The target is major seminal plasma glycoprotein PSP-I from the pig, Sus scrofa.

Target sequence: LDYHACGGRLTDDYGTIFTYKGPKTECVWTLQVDPKYKLLVSIPTLNLTCGKEYVEILEGAPGSKSLGKFCEGLSILNRGSSGMTVKYKRDSGHPASPYEIIFLRDSQG

Starting nanobody, numbered sequentially along the chain: QLQLVESGGGLVQAGGSLRLSCTASGFTFIMGWFRQGPGKEREFVASILYNGDGINYADSVKGRFTISRDNAKNTLYLQMNSLKSEDTAVYYCAASRGPPRGGRRLSGGDAYWGKGTRVTVSS

Predicted structure:
Amino acid sequence: LDYHACGGRLTDDYGTIFTYKGPKTECVWTLQVDPKYKLLVSIPTLNLTCGKEYVEILEGAPGSKSLGKFCEGLSILNRGSSGMTVKYKRDSGHPASPYEIIFLRDSQG
Amino acid sequence: QLQLVESGGGLVQAGGSLRLSCTASGFTFIMGWFRQGPGKEREFVASILYNGDGINYADSVKGRFTISRDNAKNTLYLQMNSLKSEDTAVYYCAASRGPPRGGRRLSGGDAYWGKGTRVTVSS
């Protein structure tokens, strides 16, 4: 499934979060799968403007341990709990750079 | 860059079996097999998601071919049984680092491809 909105609760077993092109500068997606599984978040290529934009991945629900803030990189892969959080933030007035953030239930462990 | 290396092709008599392998150099959301027979366009054979779900087969191979993957080895397999002369083709491993748009099947533009391994089925 493809997600284009700024934030929301995502309960599919996999999907892709695409660039939000609207006026909001901060988006929060909460990912939830069956509690007996864990989630993977993958960003194969990330080319944001460092210092102006970032993606943050949390191990669990909002407020949980941060696994990192990323503005650029290749093959970013994070494994978390059954309820991970993804955040995107940009500075006011800075246009959103393209991004694709993939999540997937890990049924093998 | 993601690299894919196939192996296991060869010459086999009709009714025989072969097992193809493909090793990936990194994470793959989905992997699959395509094939190109003589004078034909490349066609989908089978695909499988990273988590082992979402298995799909082309109608022409259902019941005869089995796709699987071993994520500890980053390796995709295709077990081919009851081979027919029409299965003669170069078989390509394909992978994507994210879900294909509009479904779970691999599509061309954003996929990574191996060099292919030749399967010849003699009568």

All structures and binding outcomes here are computed predictions, and none has been measured in an experiment.

What is the predicted binding outcome of making F27Y and R97W in the nanobody?

A reduction relative to the baseline, meaning the best design so far, which for now is the starting sequence. The mutations add a hydroxyl to one aromatic ring and replace a positive charge with a bulky indole. Neither design can be placed on the target with confidence, so no contacts explain the drop.

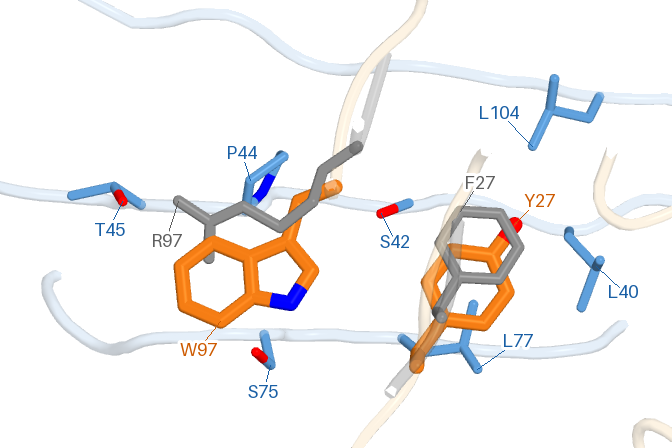
Binder mutations F27Y and R97W near target S42, P44, L77 and L104, with old side chains in gray, new ones in orange and target residues in blue. Each close-up shows one of several predicted models, with close polar atoms joined by dashes; a bond that most other predictions lack is treated as absent in the text.

Where does the G98W, R104W mutant land relative to the baseline?

Below it in predicted binding. Tryptophans replace a flexible glycine and a charged arginine, but the binder still has no dependable position on the target, and both are discarded.

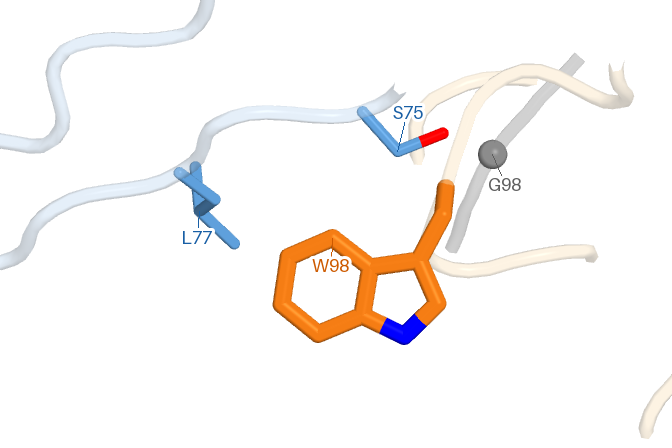
G98W near target S75 and L77, with the old binder laid onto the new pose.

Is the nanobody expected to bind better with R104Y?

No, about the same. Trading this arginine for an uncharged aromatic side chain leaves the binding mode unresolved, and the baseline stands.

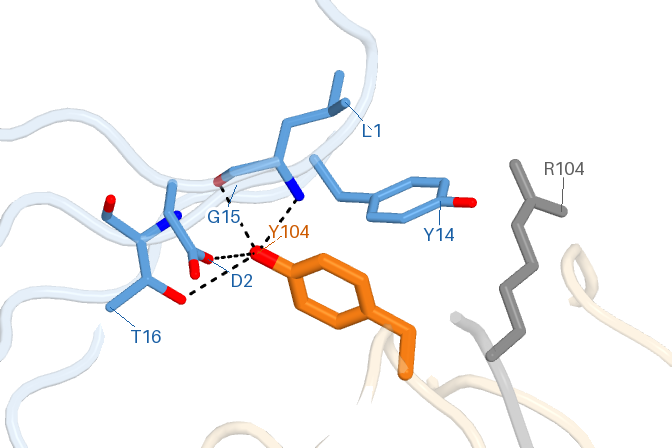
R104Y with target D2, Y14 and T16.

True or false: I30S with R97E would boost predicted affinity?

False; it stays roughly level. One mutation swaps a hydrophobic side chain for a small polar one, and the other reverses a charge. The modelled complex remains too uncertain to interpret, and the pair is not kept.

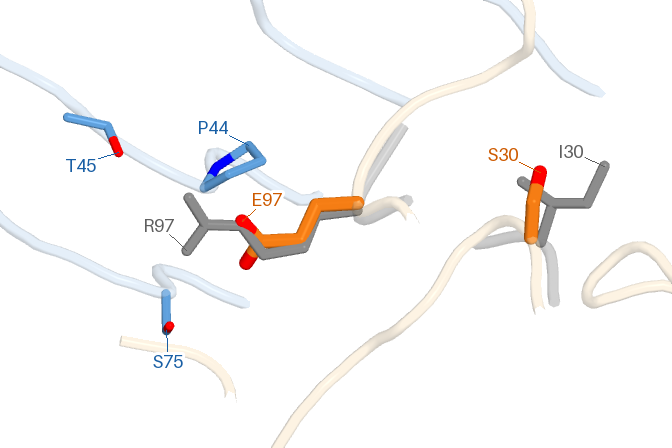
I30S and R97E with target P44, T45 and S75.

What do R97T and P99V do to computed binding?

They reduce it. Two short, branched side chains replace an arginine and a backbone-stiffening proline. Without a trustworthy structure before or after, the cause is unknown.

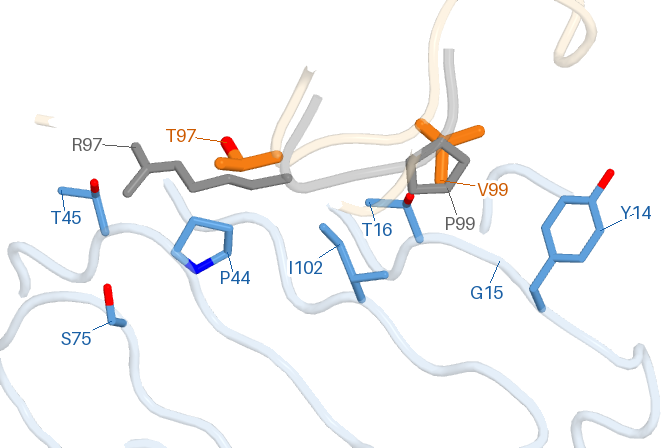
R97T and P99V with target Y14, P44, S75 and I102.

Where do the predictions put F27Y combined with G52T?

Below the baseline. F27Y has now appeared in two poorer mutants, but never alone, so the loss of glycine's flexibility at binder position 52 could equally be responsible. There are no reliable contacts to settle it.

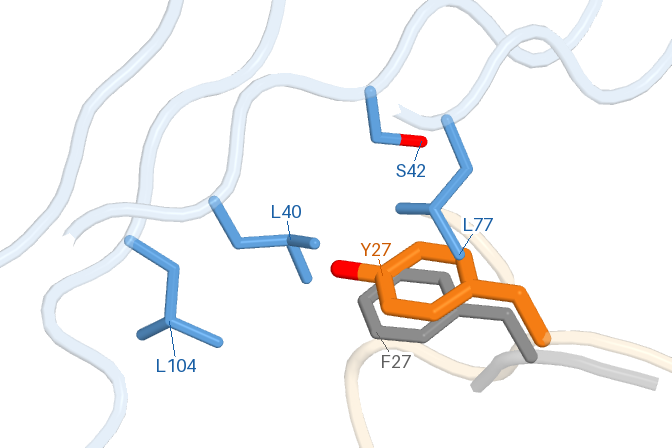
F27Y with target L40, S42, L77 and L104.

Does R104V make the modelled binding any stronger?

No, it is much the same. Like tyrosine, valine removes the charge at this binder position without giving the nanobody a clear place to sit. The starting sequence remains the baseline.

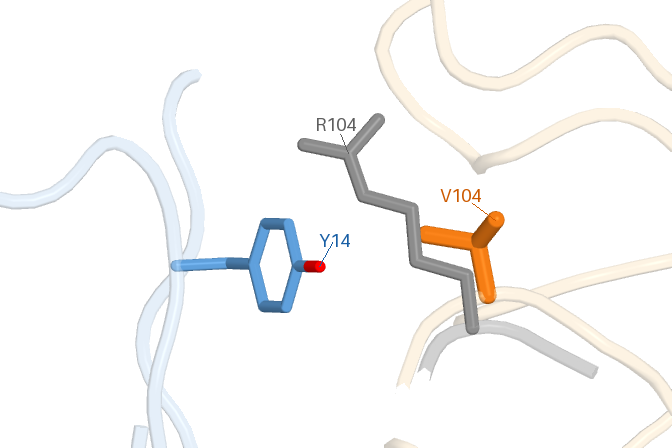
R104V beside target Y14.

True or false: N51Y with R97F would raise the expected affinity?

False; it goes down. Two polar side chains become aromatic, and the placement stays doubtful. Aromatic rings are common at interfaces, but simply adding them has not helped this binder so far.

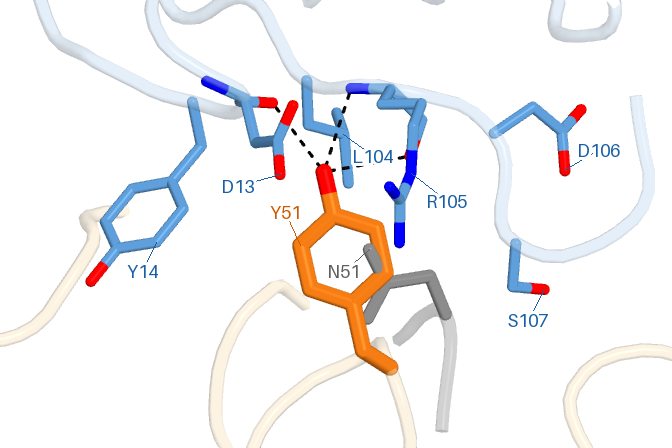
N51Y with target Y14, R105, D106 and S107.

What is the predicted outcome of N51S together with G98R?

A large improvement, and this mutant becomes the baseline. The nanobody now takes up a well-defined position, in which its R98 forms a salt bridge with target E100 and its S51 makes a backbone hydrogen bond to target S107. Glycine has no side chain to offer a carboxylate, so the new charge pair plausibly helps anchor the loop. The mutations arrive together, however, and neither can take the credit alone.

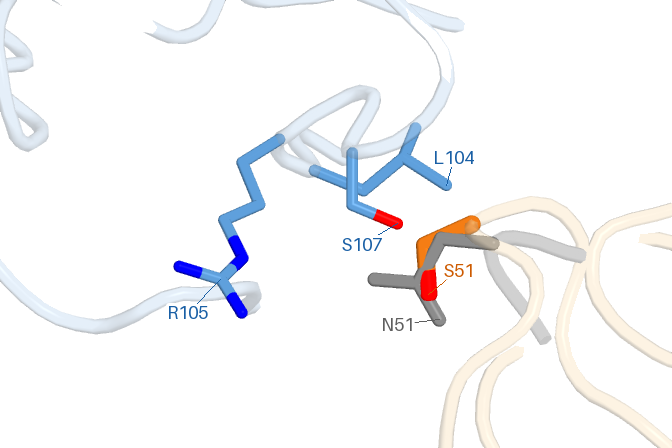
N51S with target L104, R105 and S107.

Where does the F27I, P99S mutant stand against this new baseline?

Far below it in predicted binding. In the baseline, binder F27 rests against target S42, L77 and L104, while binder P99 lies against target Y14 and I102. With isoleucine and serine in their places, the complex is no longer reliably defined. The two rings probably suit this largely hydrophobic strand surface, and proline may also hold its loop in shape, though the two losses cannot be separated.

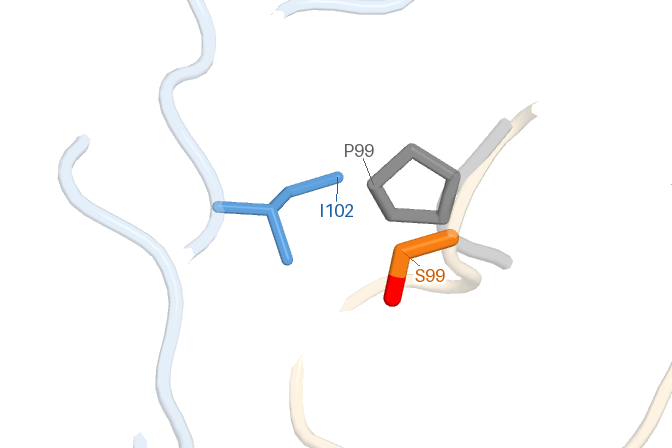
P99S near target I102, with the old binder laid onto the new pose.

Is binding predicted to be better with Y50R?

No, about the same, so tyrosine stays. Binder Y50 touches target L40 and L104 and hydrogen bonds to target R79. Arginine keeps both leucine contacts, presumably through its long aliphatic stem, and forms a salt bridge with target D106 instead.

Elsewhere, binder F27 reaches target L40, binder R97 hydrogen bonds to target S75, and binder N71 replaces S51 as the partner of target S107. These exchanges appear to balance out, so a new salt bridge is not automatically a gain.

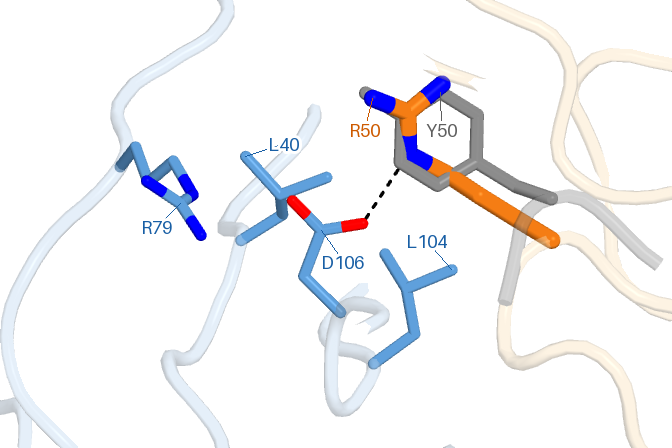
Y50R with target L40, R79, L104 and D106.

True or false: S51F would increase the computed affinity?

False; it stays about level, and the baseline is unchanged. Phenylalanine gives up the backbone hydrogen bond to target S107 and instead leans on target Y14, R105 and S107. Binder Y50 switches its hydrogen bond from target R79 to D106, binder R97 gains one to target S75, and binder R101 pairs with target E100. The added contacts bring no net benefit.

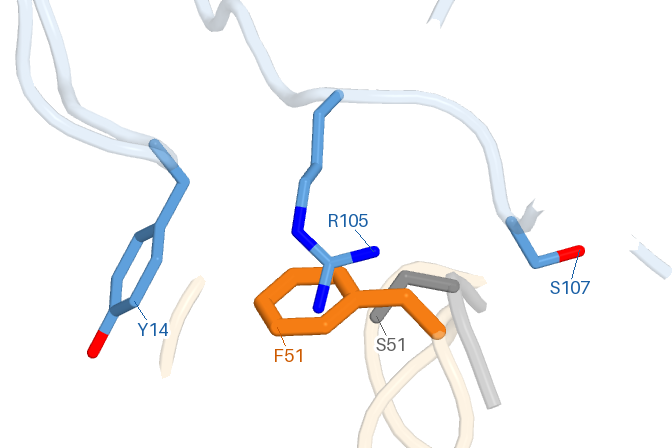
S51F with target Y14, R105 and S107.

What happens to predicted binding with F29L and P99M?

It drops sharply, and both are discarded. Binder F29 contacts target Y14, I102 and L104, whereas leucine reaches only the last two. Methionine keeps proline's contacts with target Y14 and I102 but lacks its backbone constraint.

The salt bridge from binder R98 to target E100 also disappears, and binder F27 trades target L104 for L40. A new backbone hydrogen bond from binder G103 to target Y14 does not compensate. Lost aromatic packing, a loosened loop or both could be the cause.

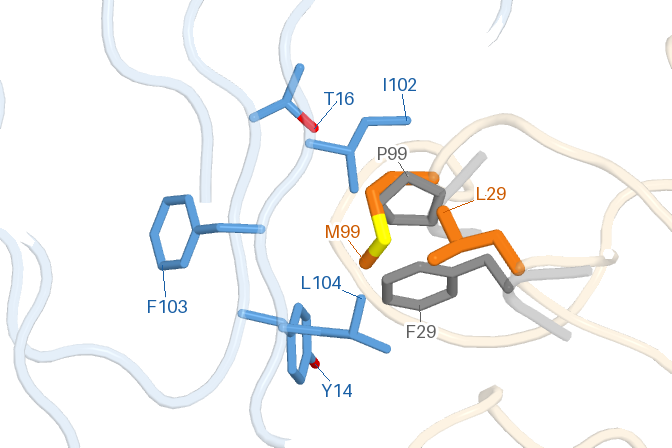
F29L and P99M with target Y14, T16, I102 and L104.

Where does the L49F, R97E mutant land?

Above the baseline in predicted binding, so both mutations are carried forward. The partners do not change: binder position 49 still meets target Y14, and binder position 97 still meets target P44. Phenylalanine may fit the tyrosine ring better than leucine, and glutamate may ease repulsion within an arginine-rich loop, but the contacts establish neither idea. R97E made no clear difference alongside I30S in the starting sequence, and its own contribution is unknown.

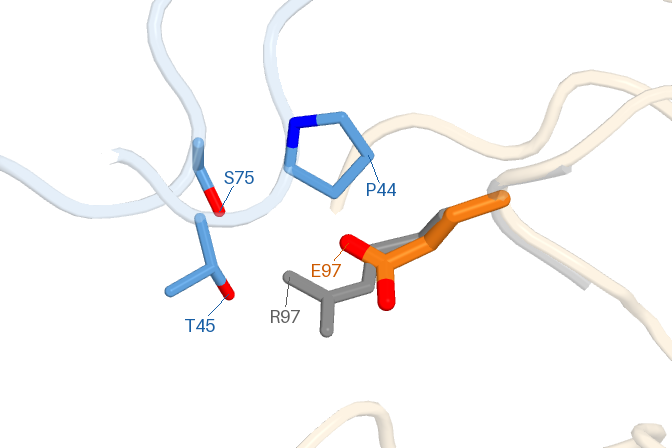
R97E with target P44, T45 and S75.

Is the nanobody modelled to bind better with S51Q?

Yes, better, and Q51 joins the baseline. Glutamine keeps serine's contact with target R105 but not the backbone hydrogen bond to target S107. Meanwhile, binder E97 gains a hydrogen bond to target S75. The contacts at position 51 do not explain the gain, which may come from a small adjustment in how the whole binder sits.

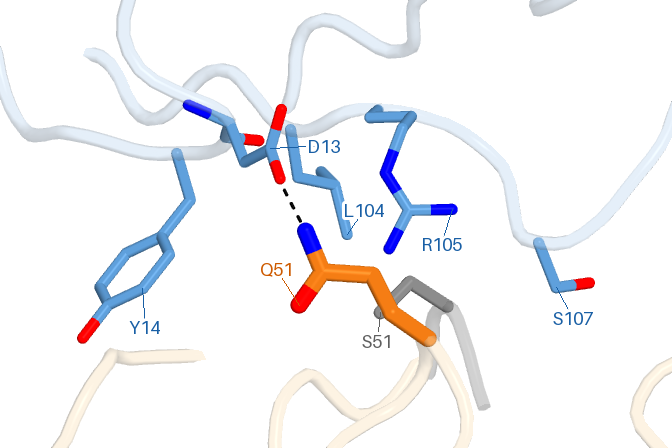
S51Q with target Y14, R105 and S107.

True or false: F27S with R104I would lift the predicted affinity?

False; it falls a long way, and the baseline holds. The mutations remove the ring that covers target S42, L77 and L104 and the arginine that hydrogen bonds to target Y14, and the binder's placement becomes uncertain. Serine is probably too small and polar to cover two leucines. This echoes the mutant containing F27I, although in both cases a second mutation may share the blame.

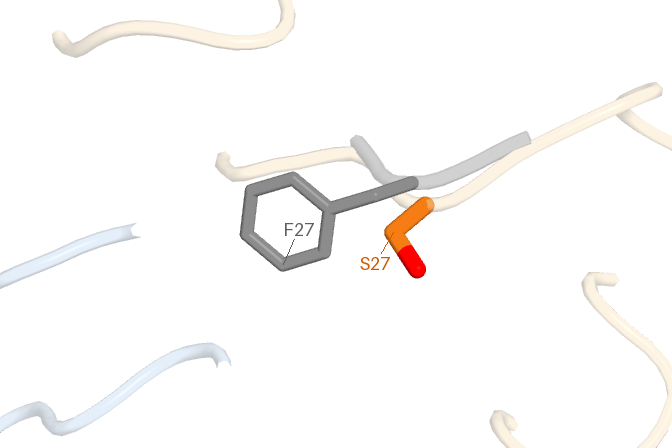
F27S with the old binder laid onto the new pose and no target residue close enough to be drawn.

What is the computed binding outcome of Q51F?

A large reduction, so glutamine stays. Where glutamine touches only target R105, phenylalanine contacts target L40, R79, L104, R105 and D106 and makes a backbone hydrogen bond to target S107. Binder Q1 also gains a hydrogen bond to target T45, and binder D53 meets target S107.

However, binder E97 loses its hydrogen bond to target S75, and binder R98 comes away from target P44 and I102. Accommodating the ring may shift the binder at the expense of that loop. Phenylalanine was neutral against serine in an earlier baseline, so its cost seems to depend on what it replaces and on the surrounding sequence.

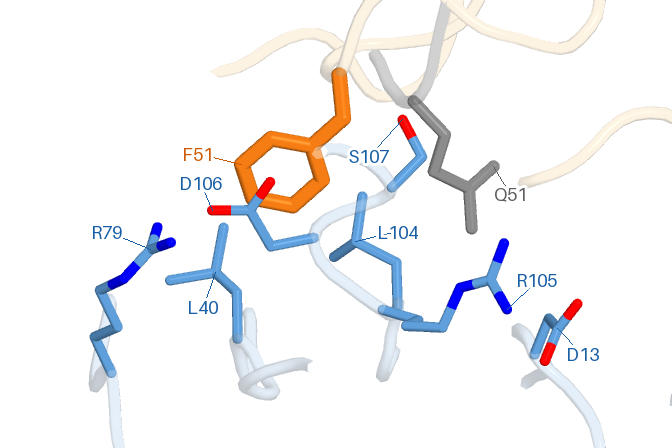
Q51F with target L40, R79, L104, R105, D106 and S107.

Which design comes out best overall?

The nanobody carrying L49F, N51Q, R97E and G98R. Its predicted binding is far better than that of the start, and its interface is modelled with confidence.

Final sequence: QLQLVESGGGLVQAGGSLRLSCTASGFTFIMGWFRQGPGKEREFVASIFYQGDGINYADSVKGRFTISRDNAKNTLYLQMNSLKSEDTAVYYCAASERPPRGGRRLSGGDAYWGKGTRVTVSS

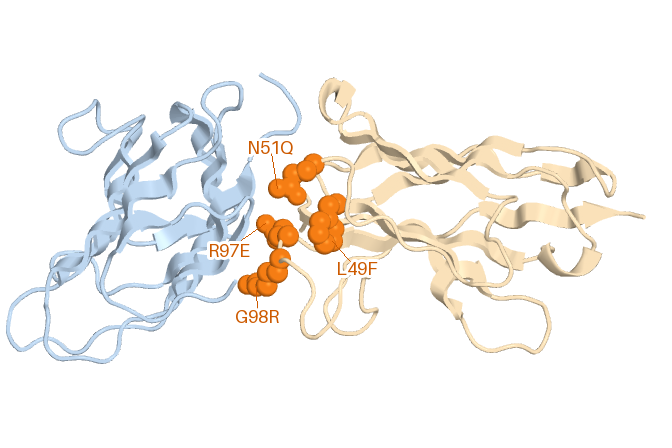
The whole final complex, with the target in pale blue, the binder in pale orange and the side chains that differ from the start as orange spheres.

What does this target want from a binder?

The predictions favor rings laid over its largely hydrophobic strand surface. Binder F27 covers target S42, L77 and L104, binder F29 covers target Y14 and L104, and binder F49 meets target Y14. Binder P99 sits on target Y14 and I102. Binder position 50 lies against target L40 and L104, where tyrosine and arginine do about equally well.

Around that core, they favor polar and charged side chains. Binder R98 pairs with target E100 while resting on target P44 and I102, and binder E97 hydrogen bonds to target S75. At binder position 51, beside target R105, glutamine does better than serine or phenylalanine. Binder R101 pairs with target D2 and touches target F18, and binder R104 hydrogen bonds to target Y14, though neither is tested alone in this binding mode.

The predictions argue against replacing binder F27, F29 or P99, with the caution that this evidence comes entirely from double mutants. They also discourage adding bulk at position 51 merely to gain contacts, especially if the binder's E97 and R98 lose part of their hold on the target.